# Mutational analysis of a minibinder against a bacterial metal-binding protein

The starting design was a 67-residue, three-helix minibinder modelled against a bacterial metal-binding protein. All structures and binding outcomes described here were computed, not measured.

Target sequence: MHPTKPRIQEIYEFAKKMNYRRLGLIFCVGLAKEAKMVSDILSNQGFDVVSVVCKVGTVPKEEIGVKEEEKIFIGQHETMCNPIAQALIVNRQKTQFNILLGLCVGHDSLFFKYAKAPTTVLAVKDRVTGHNPLAAVYTSGSYYAWINKPENK

Starting design: DEFDELAEQFLEAYDKDKQSGLFVWRSDDSSESFEEFLEAVSGPAYSDLSEEMRELFIKLQKEAKLV

The two are predicted to dock like this:
């Protein structure tokens, strides 16, 4: 394994070594352009890619938040992600290896819990750091210094 | 248990729903490009679902117990 290889290359080389053929690509709609690029890369490497978007099949929050207690669950007209459905779908499609692309905190944990095949992460969603969340950690003594402080300052 | 039963119901409905292609794109399927798939899911696709499938998606979201 070459130490200067980008993660996407490490992923498809690993999948080749494991003789996987069907890969799951689980992504957030906000990274749809990136998902296309990743799907093209993996397809060009000879894999059968099964892609599942995070918001497929979700309903508007208005239809979920029945008008009882928290009617003012703001974010009206927003659909909710369904990471459990994403996991069930890739399981039913019998993917041998899954690749997460940009699921939010918590949603990725739910996907991991319900997916049957091994799952790796290509990228996490963190737009302010260009999807490199360690950038905030590396600069927590400088640019992002406020993350080192108690919230009630 | 109840979740296993819900998951089975969801997958049975998913297999029968003519709109199942809106949720999944397969690179070895020549009938739809990835771009066509993305256009199909960019809008409110839930309106095209059967009432049964829509209810099952709602139940799955409630089971997620998101924070």
């Amino acid at each position: 394994m070459h130490p200067t290889k980008p993660r996407i290359q490490e992923i498809y080389e690993f999948a080749k070594k494991m003789n996987y053929r069907r890969l799951g690509l689980i992504f957030c709609v906000g990274l749809a352009k990136e998902a296309k690029m990743v799907s093209d890369i993996l397809s060009n490497q000879g894999f059968d890619v099964v892609s599942v978007v995070c918001k497929v099949g979700t309903v508007p929050k208005e239809e979920i938040g029945v008008k009882e207690e928290e009617k003012i669950f703001i974010g009206q007209h927003e659909t909710m992600c369904n990471p459990i459905a994403q996991a069930l779908i890739v399981n039913r499609q019998k993917t041998q290896f899954n690749i997460l692309l940009g699921l939010c905190v918590g949603h990725d944990s739910l996907f991991f819990k319900y997916a049957k095949a091994p799952t790796t992460v290509l990228a996490v969603k963190d737009r302010v750091t260009g999807h490199n969340p360690l950038a905030a950690v590396y600069t927590s003594g400088s640019y992002y210094a406020w993350i080192n402080k108690p919230e009630n300052k | 248990d109840e979740f296993d039963e819900l998951a089975e119901q969801f997958l049975e409905a998913y297999d029968k729903d003519k709109q199942s292609g809106l949720f999944v794109w397969r690179s070895d399927d020549s009938s739809e490009s990835f771009e066509e798939f993305l256009e199909a899911v960019s809008g409110p696709a839930y309106s095209d679902l059967s009432e049964e499938m829509r209810e099952l998606f709602i139940k799955l979201q409630k089971e997620a117990k998101l924070v």

Binder helix 1 lay against target Ile84, Leu88, Ile89 and Arg92, and the following loop formed backbone hydrogen bonds with a target strand at Val49 and Ser51. Helix 2 covered the surface around target Phe27 and Lys36, while helix 3 met the target loops bearing Val56 and Asn82. Each design was made from, and compared with, the best one so far, termed the template.

## 1. S27F/F34R

S27F/F34R was predicted to leave binding essentially unchanged and was not retained. Binder residue 27 gave up its hydrogen bonds to target Val49 and settled against target Phe27, Ala35 and Lys36, which binder residue 34 had vacated. One aromatic ring may have compensated for the other.

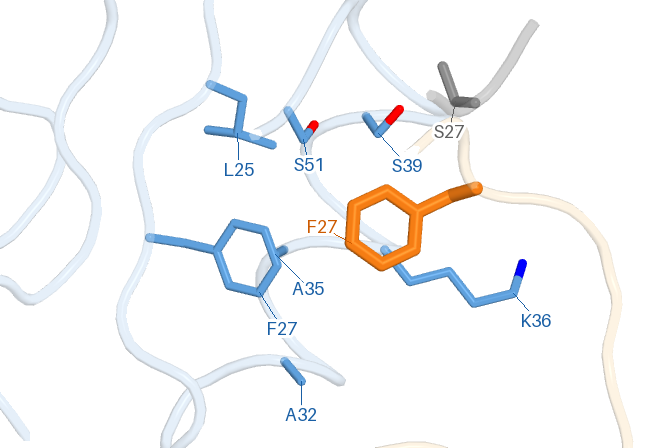
S27F near target Phe27, Ala35 and Lys36, with the old binder overlaid on the new pose (old side chain gray, new orange, target residues blue). Dashes in these pictures mark polar contacts in a single prediction; only those that persist from model to model count as bonds in the text.

## 2. L22F

L22F was predicted to be harmless but offered no advantage, so the template stood. Neither side chain at this binder loop position made lasting contact with the target.

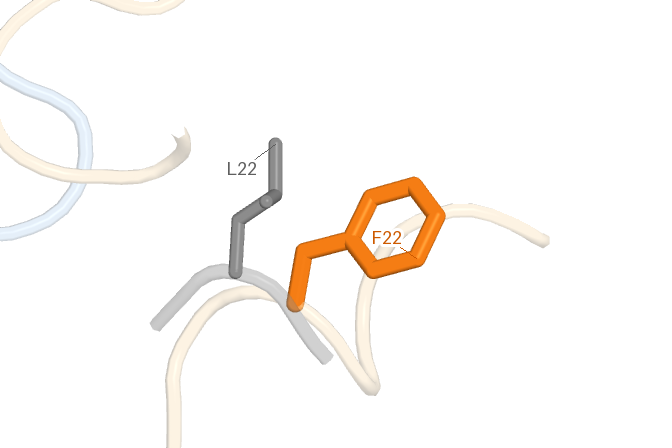
L22F, with no target residue near enough to be shown.

## 3. F10T

F10T was predicted to diminish binding and was discarded. In helix 1, binder Phe10 had rested on target Leu88 and Ile89; with threonine, the binder could not be placed reliably. A small polar side chain probably covered this hydrophobic patch poorly.

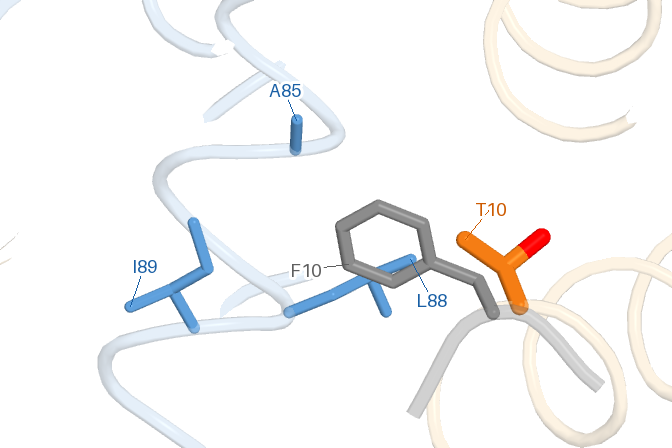
F10T beside target Ala85, Leu88 and Ile89.

## 4. D28R

D28R was predicted to boost binding and entered the template. Binder Asp28, in the loop, had sat close to the similarly charged target Asp48. Arginine kept contact with that residue and hydrogen-bonded to the backbone of target Gly46. Both the new bond and relief of repulsion plausibly contributed.

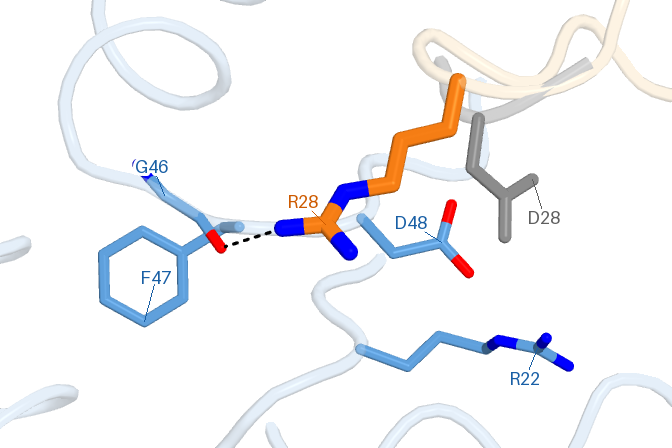
D28R with target Arg22, Gly46, Phe47 and Asp48.

## 5. S27N/V67Q

The S27N/V67Q design was predicted to bind more tightly and became the template. Binder Asn27 preserved the pairing with target Val49 and added hydrogen bonds to target Ser43 and the Phe47 backbone. At the binder's C-terminus, Gln67 touched target Leu110 as valine had, while also hydrogen-bonding to target Lys113 and Tyr114. Either amide, or both, could account for the gain.

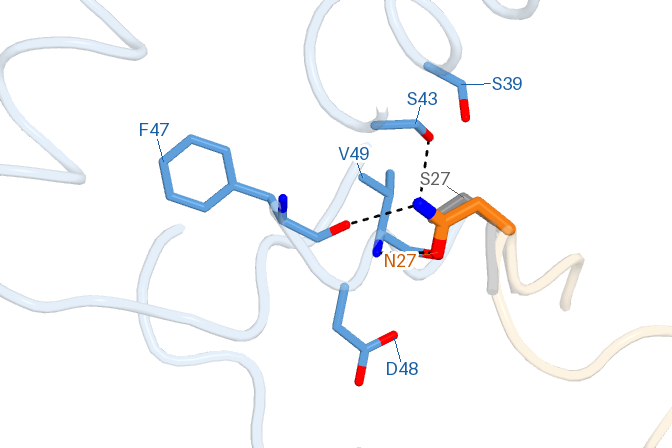
S27N among target Ser43, Phe47, Asp48 and Val49.

## 6. F57V

F57V was predicted to be harmful and was dropped. Binder Phe57, in helix 3, had contacted target Val56, Gly57 and Ala85, with a backbone hydrogen bond to target Asn82. Valine reached only target Gly57 and Val59, suggesting that the larger ring was needed to bridge these target segments.

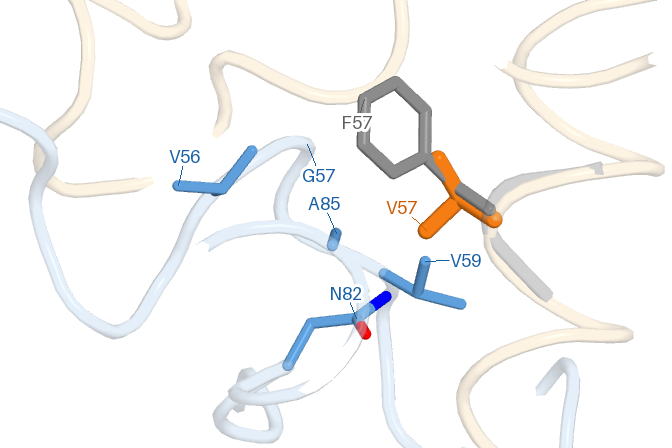
F57V near target Val56, Gly57, Val59, Asn82 and Ala85.

## 7. V24Y/Q61I

Together, V24Y/Q61I were predicted to be advantageous, and both were carried forward. Binder Tyr24 kept valine's contact with target Val50 and extended to target Ile89 and Gln93. In helix 3, binder residue 61 exchanged a hydrogen bond to the target Cys81 backbone for packing against target Val59, Ile64 and Met80. Greater nonpolar burial was a likely cause, although neither mutation was tested alone.

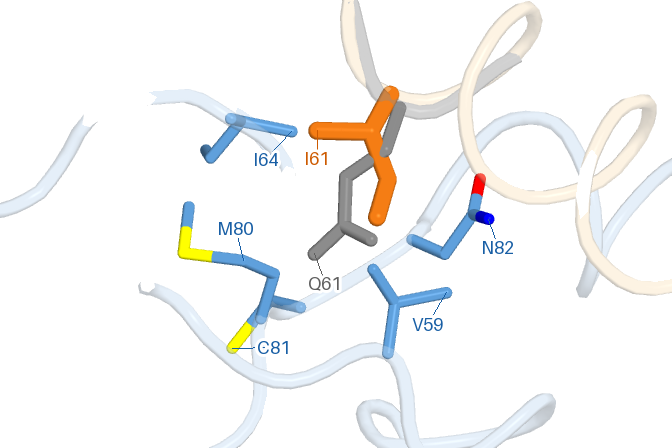
Q61I among target Val59, Ile64, Met80, Cys81 and Asn82.

## 8. F37Y/S42L

F37Y/S42L was predicted to be severely damaging and was rejected. In binder helix 2, Phe37 had only grazed target Ser51 and Val53, and Ser42 had no stable target partner. The mutant yielded no dependable binding mode, a result these sparse contacts did not explain.

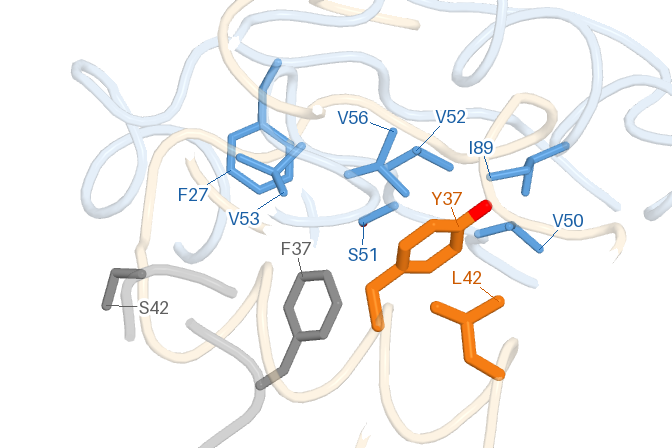
F37Y/S42L overlaid on the template's pose, near target Phe27, Ser51, Val53 and Val56.

## 9. Y14T

With Y14T, the binder was predicted to bind far more weakly, and the template was kept. Binder Tyr14, in helix 1, had lain against target Ile89 and Arg92 and hydrogen-bonded to target Gln93. Threonine was probably too short to do the same, and the binder's placement became uncertain.

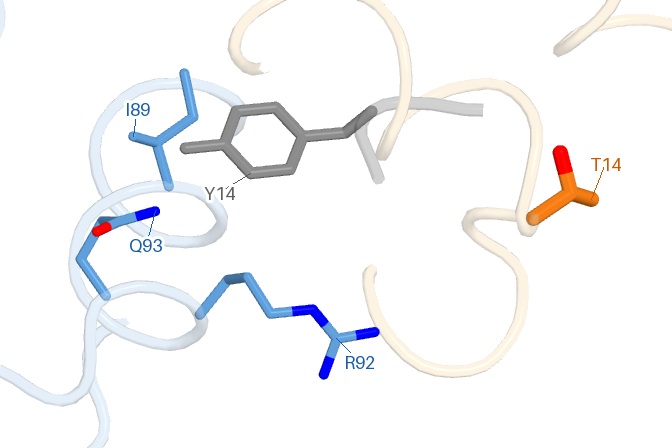
Y14T superimposed on the template's pose, with target Ile89, Arg92 and Gln93.

## 10. D15R

The charge reversal D15R was predicted to diminish binding and was not adopted. Binder Asp15 had formed a salt bridge with target Arg92, whereas arginine scarcely reached that residue and presumably repelled it. Farther away, binder Asn27 and Arg28 lost some contacts, although helix 2 gained others.

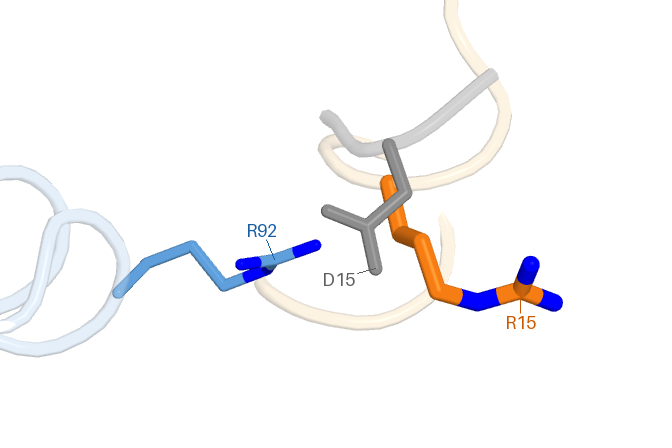
D15R beside target Arg92.

## 11. L11Y

L11Y was predicted to be tolerated, without a gain that would change the template. Like leucine, binder Tyr11 lay against target Leu88 and Arg92. Its additional hydrogen bond to the target Leu88 backbone brought no evident benefit.

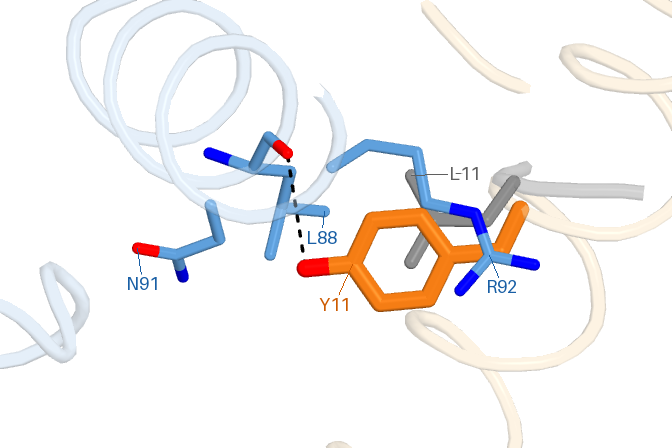
L11Y with target Leu88, Asn91 and Arg92.

## 12. Y24K/A64I

Y24K/A64I was predicted to diminish binding sharply and was discarded. Binder Lys24 lost the tyrosine's contacts with target Val50, Ile89 and Gln93, and nearby binder Asn27 lost its hydrogen bonds to target Ser43 and Phe47. Binder Ile64 added target Pro83 and Leu110 to alanine's contact with target Ile84. A loosened binder loop may explain the decline, but the added bulk in helix 3 could also have contributed.

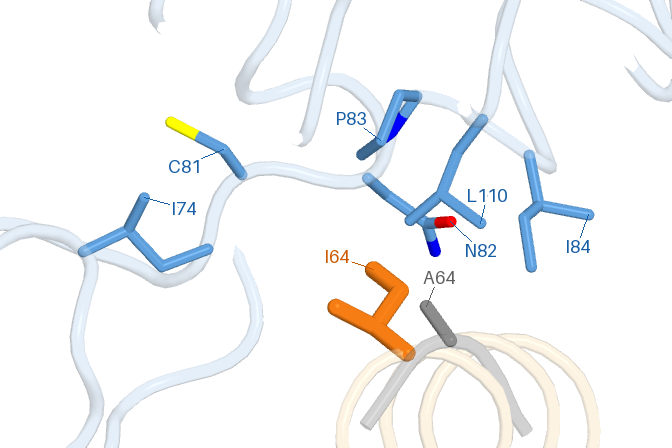
A64I near target Pro83, Ile84 and Leu110.

## 13. L11W/A40V

L11W/A40V was predicted to be very harmful, and neither mutation was kept. Binder Trp11 added target Ile89 to leucine's contacts, while binder Phe10 and Tyr14 both lost their packing on it, and Tyr14 also left target Arg92. The bulky indole may have displaced its neighbours. An effect of A40V, which removed a marginal contact with target Thr58, could not be excluded.

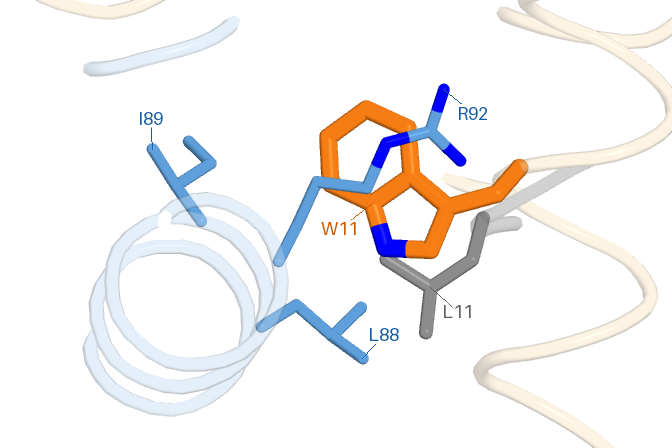
L11W against target Leu88, Ile89 and Arg92.

## 14. Y14R

Y14R was predicted to be highly damaging and was rejected. No reliable complex emerged without the binder tyrosine that had engaged target Ile89, Arg92 and Gln93. Repulsion from target Arg92 was possible, but the similar result with threonine pointed to loss of the phenol ring as the shared cause.

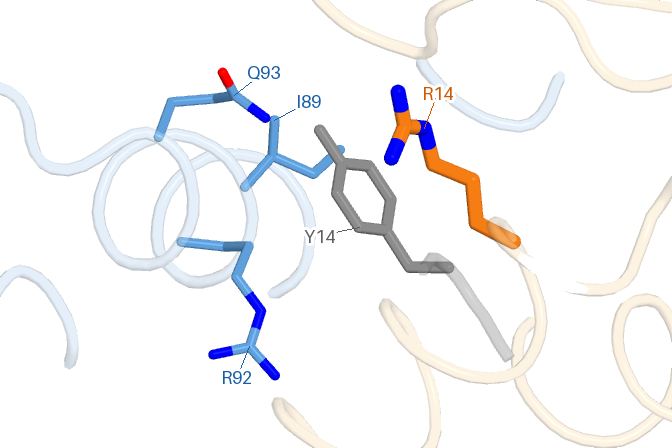
Y14R placed on the template's pose, beside target Ile89, Arg92 and Gln93.

## 15. I61V

The I61V design was predicted to bind about as tightly as the template, which kept isoleucine. Binder Val61 maintained the contacts with target Val59, Ile64, Met80 and Asn82, so a smaller branched side chain apparently sufficed.

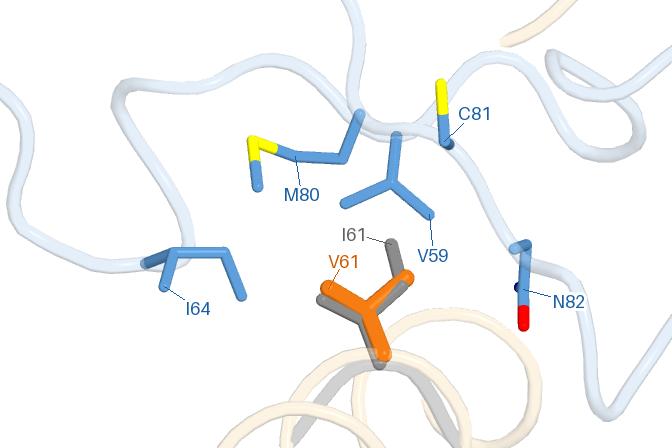
I61V among target Val59, Ile64, Met80 and Asn82.

## 16. A7L/D15E

A binder carrying A7L/D15E was predicted to bind more weakly and was set aside. Binder Leu7 kept alanine's contact with target Leu88 and reached target Tyr114, while binder Glu15 preserved the salt bridge to target Arg92. The contacts did not explain the decline or implicate either mutation.

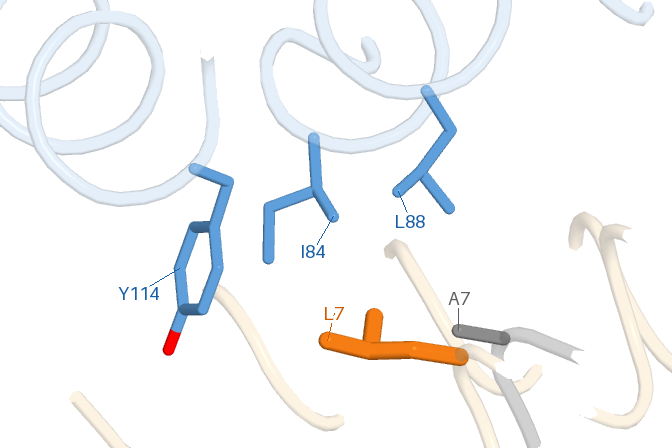
A7L near target Ile84, Leu88 and Tyr114.

## 17. Q67Y

Q67Y was predicted to be neutral and was not retained. Binder residue 67 left target Leu110, Lys113 and Tyr114 for target Ile64 and Met80, while binder Leu66 took up contact with target His107 and Leu110. The new packing may have offset the lost hydrogen bonds.

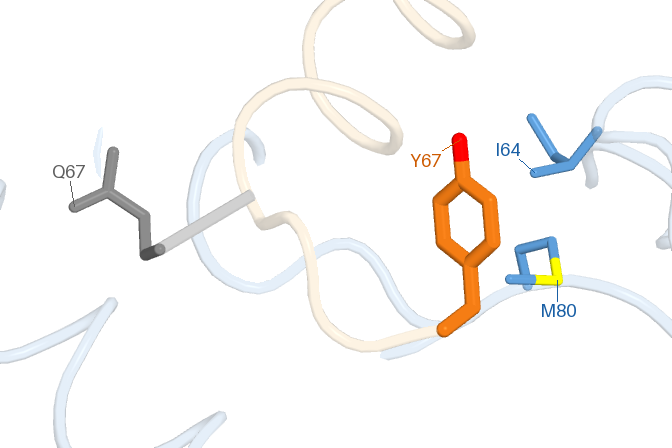
Q67Y near target Ile64 and Met80, with the old binder overlaid on the new pose.

## The final design and the target's preferences

The best design overall was design 7, which carried V24Y/S27N/D28R/Q61I/V67Q and was predicted to bind far more tightly than the starting design.

Final design: DEFDELAEQFLEAYDKDKQSGLFYWRNRDSSESFEEFLEAVSGPAYSDLSEEMRELFIKLIKEAKLQ

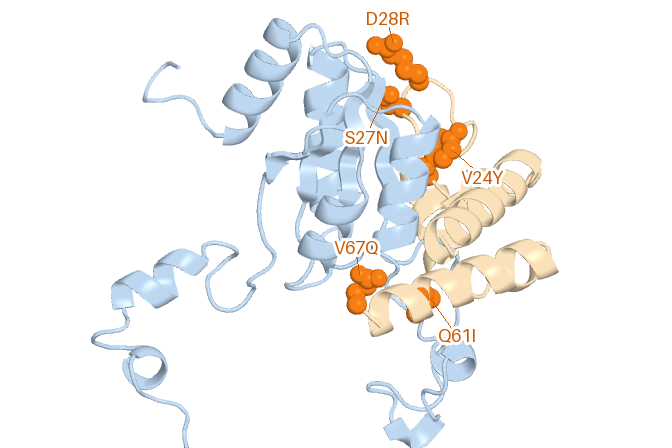
The final complex, with the target pale blue, the binder pale orange and side chains that differ from the start as orange spheres.

The predictions favored aromatic residues at binder positions 10 and 14, over target Leu88, Ile89 and Arg92, and at position 57, between target Val56 and Ala85. An acidic residue at binder position 15 suited target Arg92, and either leucine or tyrosine served at position 11. Along the target strand, the preferred binder loop kept its backbone pairing and placed arginine at position 28, near target Asp48.

Other favored binder features arose in pairs: hydrogen-bonding amides at positions 27 and 67, and tyrosine at 24 with a branched hydrophobic residue at 61, facing target Val59, Ile64 and Met80.

The predictions argued against shrinking or replacing the aromatic anchors at binder positions 10, 14 and 57, and against placing like charges beside target Asp48 or Arg92. They also disfavored F37Y/S42L, Y24K/A64I, L11W/A40V and A7L/D15E, each tested only as a pair, which suggested caution in adding bulk to the binder's helices even where it creates new contacts.